Student: The target is an invasion associated locus B family protein from Hyphomicrobiales: MILAISKTSVNQDVAINLVLPHGLRIPNGVSYQVDTGAVETAAIVSSGPNGAITSIPVSPDFLAGLKSGTTLSVKVQTTSGTELSIPVSLAGFTAAIDRMSAIR

The starting minibinder is: SADEVKYEWYFRKLPDDDEITDKEVEAILDEFIRLIRKYGLEAKLIIVLDENGDIVLSVEVEDSEDDKKKVKRIKAELKRWLAQ

A model of the two together, with the target as the first chain:
């Protein structure tokens, strides 16, 4: 599991999360980049049964990048010092975010 | 008890090399949302784009017999809709 888009009845805002494997260097956080654009970072804020969790901002500029992009490249550091690089296809992202945002 | 239960539907890009298109995602989501509203299921909706290029739709609902019946009906209708 990698890029999750969710919406709850308690908070009608859309949330975007990365769900990553365990065994990461938590203080290093997560680097992510749409295609060849700017490299962004996010903190790892929690962990659950399915992995380590980050939040990606739902800012208009970043959403526009995700909607126009092809691949979200995600990079993390393991506890052994290895870099994991995980490519995520953004096919279907625009449809997903638009449909989730339209739920009222 | 009042524990939450999660139900998942997997939509793999199979068997060809093409990625799932935005139009295909729109159609699936429109039908999924229509069915959730038709049966009055109150749920947290989650859409996952995974590392394999698959789309996973899921709902988290309270553990009740009424909601289990709604999910069962939604599953059956969605399966028939996909088979068209």
């Amino acid at each position: 599991m990698i890029l999750a888009i969710s919406k709850t009845s308690v908070n009608q805002d859309v949330a975007i999360n990365l769900v990553l494997p365990h065994g990461l260097r938590i203080p290093n956080g997560v680097s992510y980049q749409v295609d060849t654009g700017a490299v962004e970072t996010a903190a790892i804020v929690s962990s659950g049964p399915n992995g380590a969790i980050t939040s990606i901002p739902v800012s208009p500029d970043f959403l526009a990048g995700l909607k126009s992009g092809t691949t979200l490249s995600v990079k993390v550091q393991t506890t052994s010092g290895t870099e994991l690089s995980i490519p995520v296809s953004l096919a279907g992202f625009t449809a997903a975010i638009d449909r989730m945002s339209a739920i009222r | 008890s009042a524990d939450e239960v999660k139900y998942e539907w997997y939509f793999r890009k199979l068997p060809d090399d093409d990625e799932i298109t935005d139009k295909e995602v729109e159609a699936i989501l429109d039908e999924f949302i229509r069915l959730i509203r038709k049966y009055g299921l109150e749920a947290k909706l989650i859409i996952v784009l995974d590392e394999n290029g698959d789309i996973v739709l899921s709902v988290e609902v309270e553990d009740s017999e009424d909601d289990k019946k709604k999910v069962k009906r939604i599953k059956a209708e969605l399966k028939r809709w996909l088979a068209q």

Tutor: Every structure and binding outcome here is a prediction from modelling, not a measurement.

Student: Tell me whether the binder mutations E19→I, D22→S and L29→Q affect binding.

Tutor: They seem to: predicted binding weakens greatly. Originally, E19 hydrogen-bonds to target S89, D22 to the backbone of target G92, and L29, on the binder's first helix, rests against target A96 and R99. The variant has no reliable placement. A polar glutamine may suit that helical surface poorly, but no mutation is isolated.

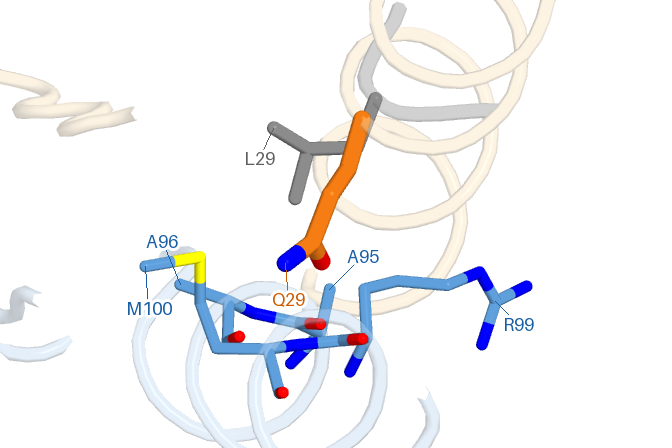
L29→Q overlaid on the earlier pose, old side chain gray and new orange, with target A96, R99 and M100 in blue. Only one of the repeated predictions is pictured each time, with dashes for its possible hydrogen bonds; a bond that most other predictions lack is treated as absent in the text.

Student: Do L45→K and L49→F improve recognition of the target?

Tutor: No, predicted recognition worsens sharply. Both leucines lie on the binder's second strand, pairing backbones with target K7 and L3 and touching target M100 and F93. No convincing complex emerges, perhaps because lysine brings charge to a nonpolar patch or phenylalanine needs more room.

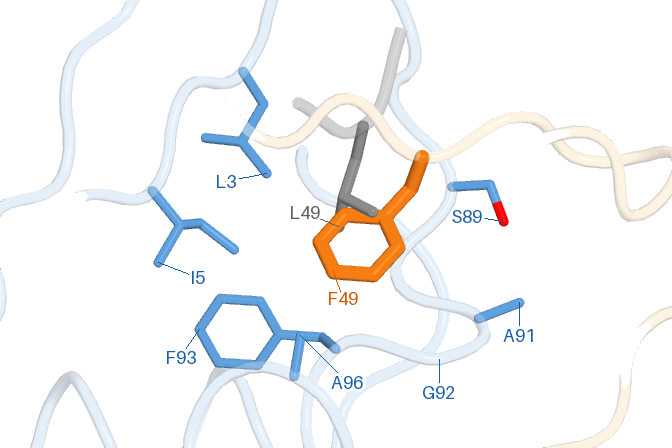
L49→F beside target L3 and F93.

Student: Assume I33→K, R37→S and I47→L are introduced. Is binding predicted to drop?

Tutor: Yes, it's predicted to drop steeply. On the helix, I33 meets target I103, while R37 grazes target I103 and R104. On the strand, I47 pairs with target I5 and contacts target A96 and M100. The variant's position is uncertain, though disrupted hydrophobic packing is a plausible cause.

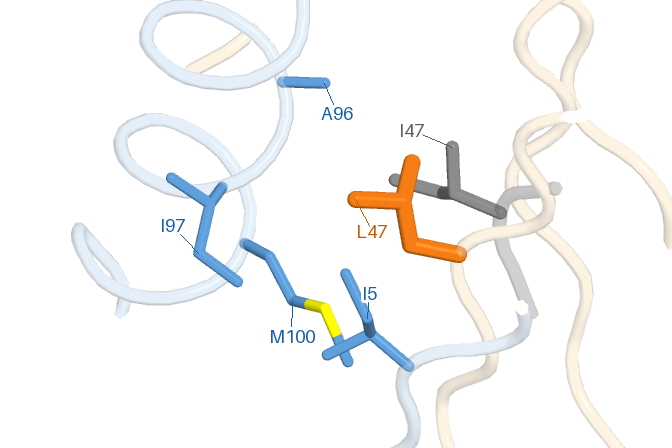
I47→L near target I5, A96 and M100.

Student: How's binding affected by I33→K with L45→P?

Tutor: Very negatively in the model, leaving no dependable arrangement. Proline lacks the amide hydrogen used in strand pairing, so it may break the link to target K7, while lysine would put charge beside target I103.

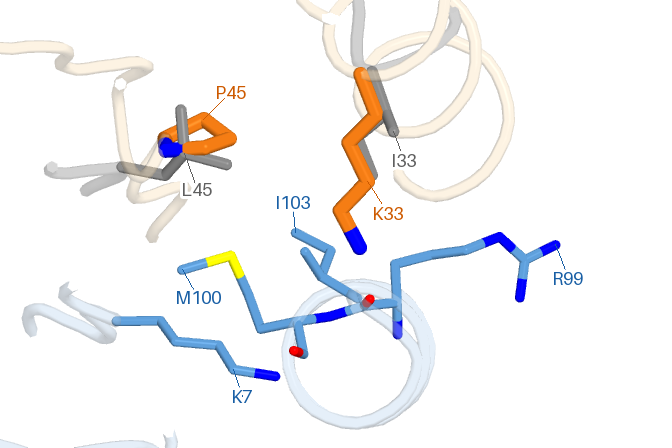
L45→P and I33→K overlaid on the earlier pose, with target K7, M100 and I103.

Student: Tell me whether E26→A and V48→G affect binding.

Tutor: They seem to: predicted binding improves, and this variant becomes the parent sequence. Helix position 26 gives up a salt bridge to target R99, and strand position 48 its packing against target M1 and A4. Meanwhile, binder E51 gains a backbone bond to target M1 and contact with target I86. Smaller side chains may let the binder settle differently.

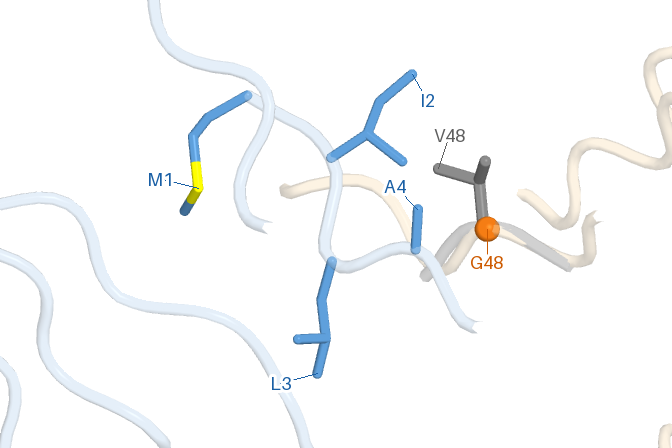
V48→G opposite target M1, I2, L3 and A4.

Student: Do E51→H and K69→E confer better recognition?

Tutor: No, predicted recognition is essentially unaffected. At loop position 51, histidine keeps the hydrogen bonds to target M1 and the contact with target I86. Position 69, on the second helix, makes no lasting contact either way.

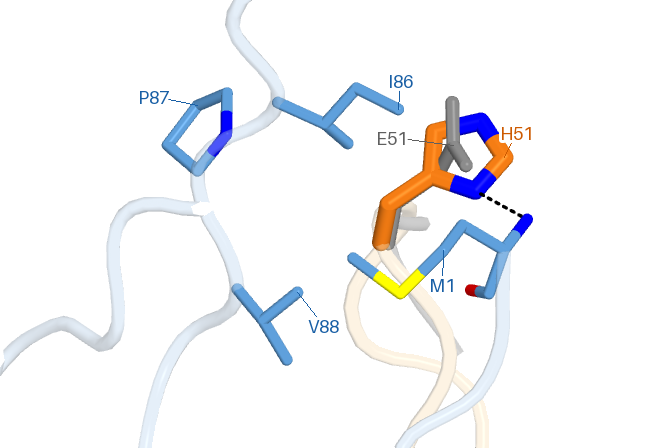
E51→H beside target M1 and I86.

Student: Suppose I46→N and E51→F are introduced. Should binding drop?

Tutor: No, it's predicted to stay level. Strand position 46 trades packing against target S6 for a hydrogen bond to it. F51 loses one bond to target M1 but retains the backbone pairing and still meets target I86.

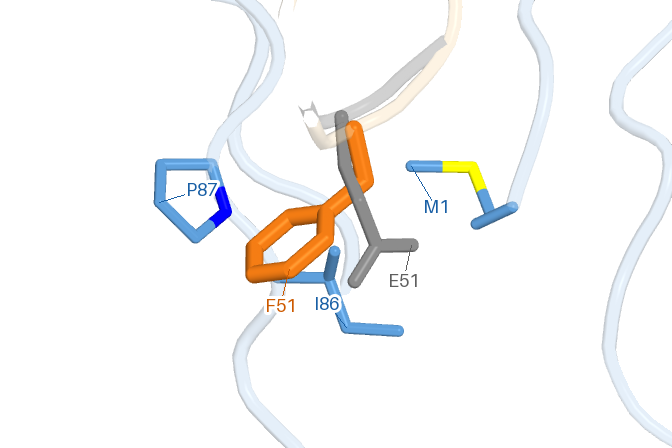
E51→F near target M1, I86 and P87.

Student: How's binding affected by L29→R, I33→T and L41→M?

Tutor: Very negatively, the prediction says, with no trustworthy docking. L29 and I33 cover target A96, R99 and I103, whereas loop residue L41 has no stable contact. Arginine may be repelled by target R99, and threonine offers less nonpolar surface.

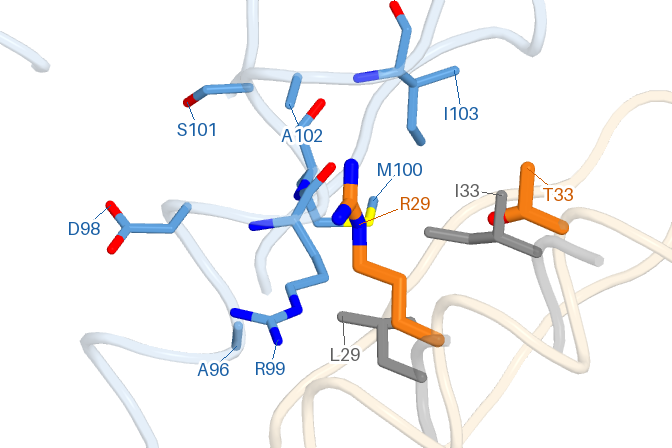
L29→R and I33→T overlaid on the earlier pose, with target A96, R99 and I103.

Student: Tell me whether A26→F, L49→R and E51→R change binding.

Tutor: Apparently so: predicted binding is far weaker, and the new contacts are uncertain. A26 only skims the target helix, while L49 and E51 lie against target F93 and I86. Arginine beside that aromatic ring is one suspect among the three.

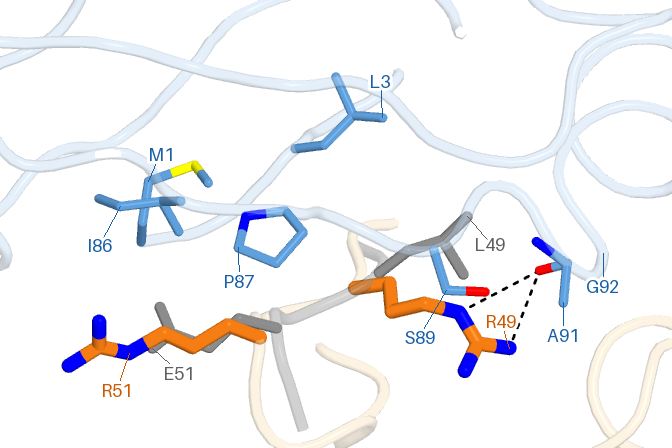
L49→R and E51→R near target M1, L3 and I86.

Student: Do R37→E and L49→D improve recognition?

Tutor: No, modelled recognition is much worse, without a clear binding position. R37 is peripheral, so the likelier cause is exchanging the leucine against target F93 for a short, charged aspartate that is costly to bury.

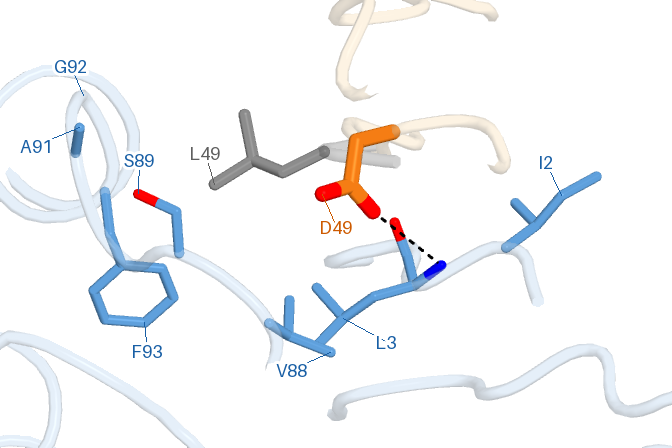
L49→D beside target L3 and F93.

Student: Assume I33→M, L45→F and G48→L. Is binding expected to fall?

Tutor: Yes, it's expected to fall a long way. M33 keeps isoleucine's contacts, F45 adds target S9, M100 and I103, and L48 presses against target I2 and A4, which glycine only brushes. These contacts don't explain the loss, though the extra bulk may strain the fit.

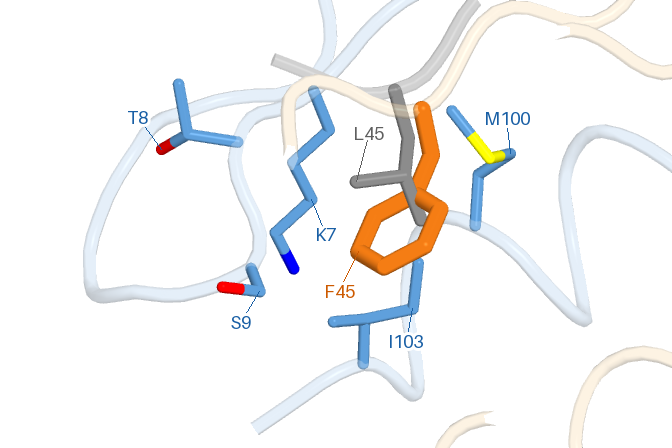
L45→F among target K7, S9, M100 and I103.

Student: How's binding affected by L45→I and D50→K?

Tutor: Positively, by prediction, and both join the parent sequence. I45 retains the pairing with target K7 and restores a contact with target M100 lost when A26 and G48 arrived. K50 lies against target I2, which aspartate hardly reaches. Isoleucine's preference for strands or lysine's long aliphatic stem could be helping.

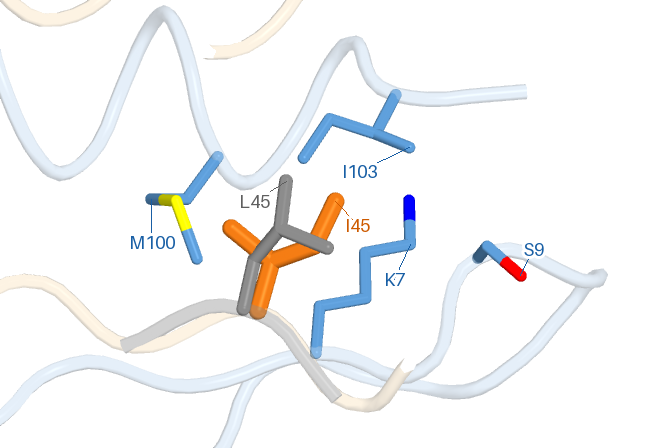
L45→I near target K7 and M100.

Student: Tell me whether K6→R, I20→F and D22→S affect binding.

Tutor: They seem to: predicted binding improves, so all three are carried forward. R6, on the first strand, now grazes target N50, and loop position 20 still just brushes target A91. S22 loses aspartate's hydrogen bond to target G92 and most contact with target A95. The contacts leave this gain unexplained.

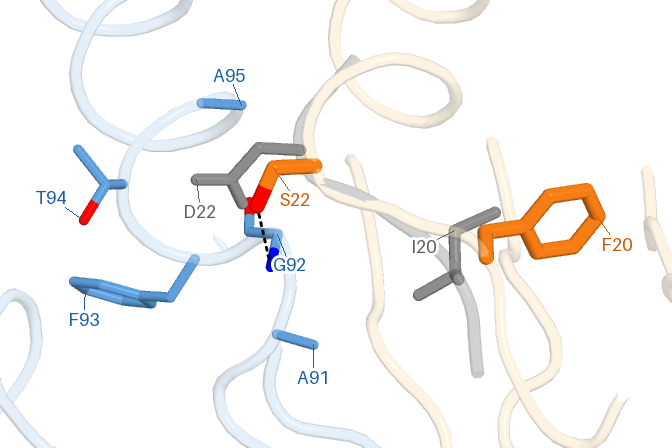
D22→S and I20→F beside target A91, G92 and A95.

Student: Do E19→P and T21→S give better recognition?

Tutor: No, predicted recognition worsens. Proline removes this loop's hydrogen bond to target S89, and binder L29 loses a contact with target M100; either might contribute. Position 21 has no persistent contact before or after.

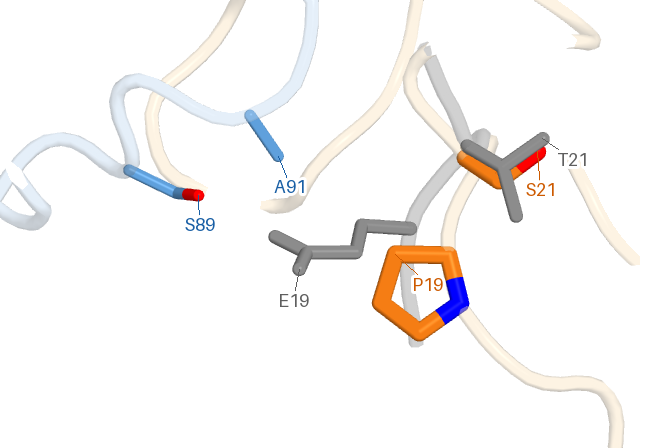
E19→P and T21→S with target S89 and A91.

Student: Suppose T21→S comes with E51→H. Is binding predicted to drop?

Tutor: No, it's predicted to hold steady. Histidine packs less against target M1 but preserves both hydrogen bonds. S21 again makes no regular contact, which points toward proline as the previous variant's difficulty.

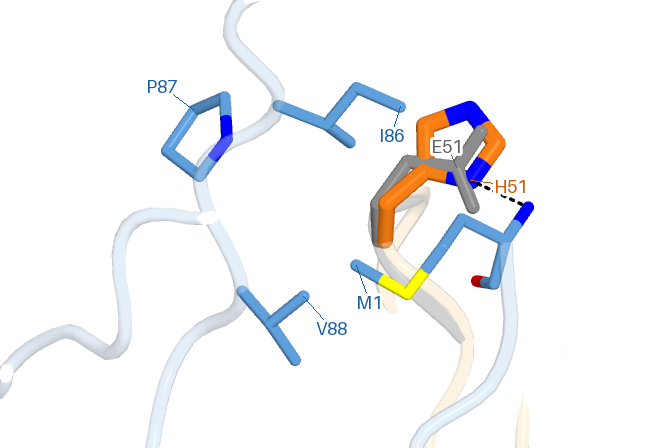
E51→H with target M1, I86 and V88.

Student: How's binding affected by I47→A and E51→H?

Tutor: It isn't, really, in the model. A47 loses target A96 but still pairs with target I5 and touches target M100, and H51 keeps its bonds. Binder I33 and I45 pick up target R99 and I103 respectively, perhaps compensating.

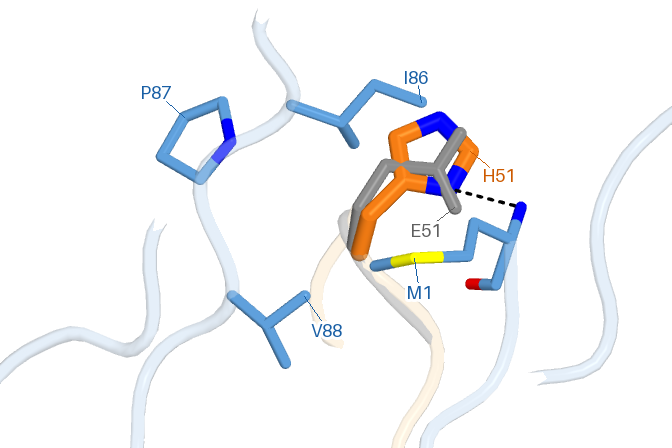
E51→H near target M1, I86 and P87.

Student: Tell me whether E19→P, I47→A and E51→H together affect binding.

Tutor: They don't appear to: predicted binding roughly matches the parent sequence. The backbone bonds at 47 and 51 persist, while the bond to target S89 disappears again. That bond therefore seems dispensable here, and any cost of P19 may depend on context.

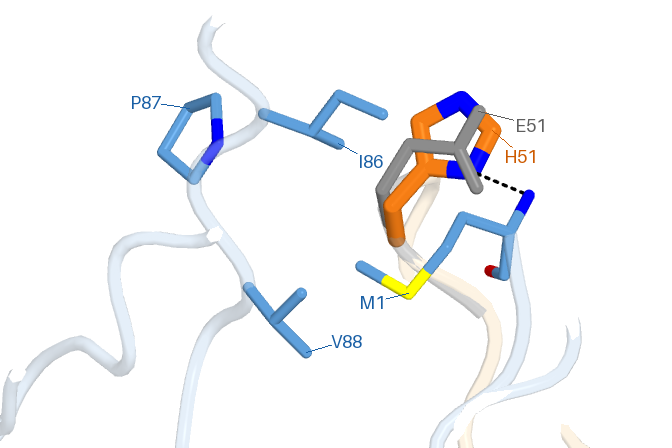
E51→H alongside target M1 and I86.

Student: Do G48→W and E51→Y improve recognition?

Tutor: No, predicted recognition worsens greatly. Tryptophan contacts target I2 and A4 more fully than glycine, but Y51 loses target I86 and one hydrogen bond to target M1. Since other rings are tolerated at 51, bulk at 48 is the likelier cause.

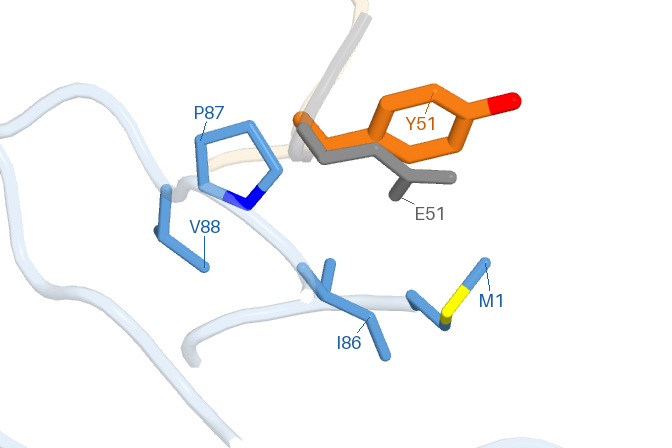
E51→Y beside target M1, I86 and P87.

Student: Which design comes out best?

Tutor: The one carrying K6→R, I20→F, D22→S, E26→A, L45→I, V48→G and D50→K. It has a confidently modelled interface and is predicted to bind far better than the start.

Its sequence is: SADEVRYEWYFRKLPDDDEFTSKEVAAILDEFIRLIRKYGLEAKIIIGLKENGDIVLSVEVEDSEDDKKKVKRIKAELKRWLAQ

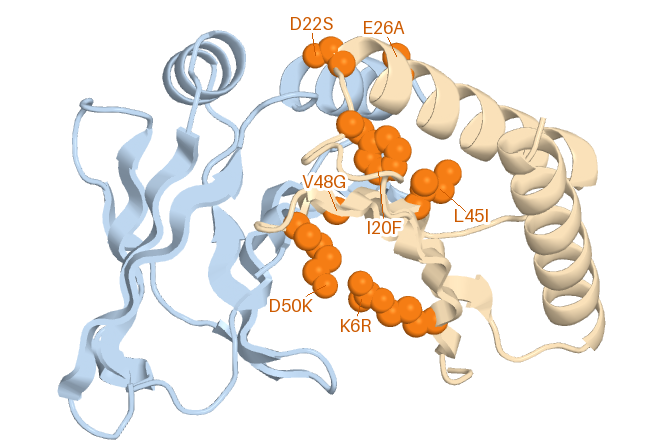
The final complex, target pale blue and binder pale orange, with side chains that differ from the start as orange spheres.

Student: What does this target want from a binder?

Tutor: The predictions favor backbone pairing from binder positions 45, 47, 49 and 51 to target K7, I5, L3 and M1. They also favor moderate-sized aliphatic side chains facing the target helix: I45 and I47 against its M100, L49 against its F93, L29 against its A96 and M100, and I33 against its I103. Binder D30 adds a salt bridge to target R99, though no variant tests it.

Glycine is favored at 48, and there appears to be room for asparagine at 46, alanine at 47, and histidine or phenylalanine at 51. The predictions argue against polar or charged residues at 29, 33, 45 and 49, proline at 45, phenylalanine at 45 or 49, and bulk at 48. Every variant combines mutations, so each of these preferences remains an inference.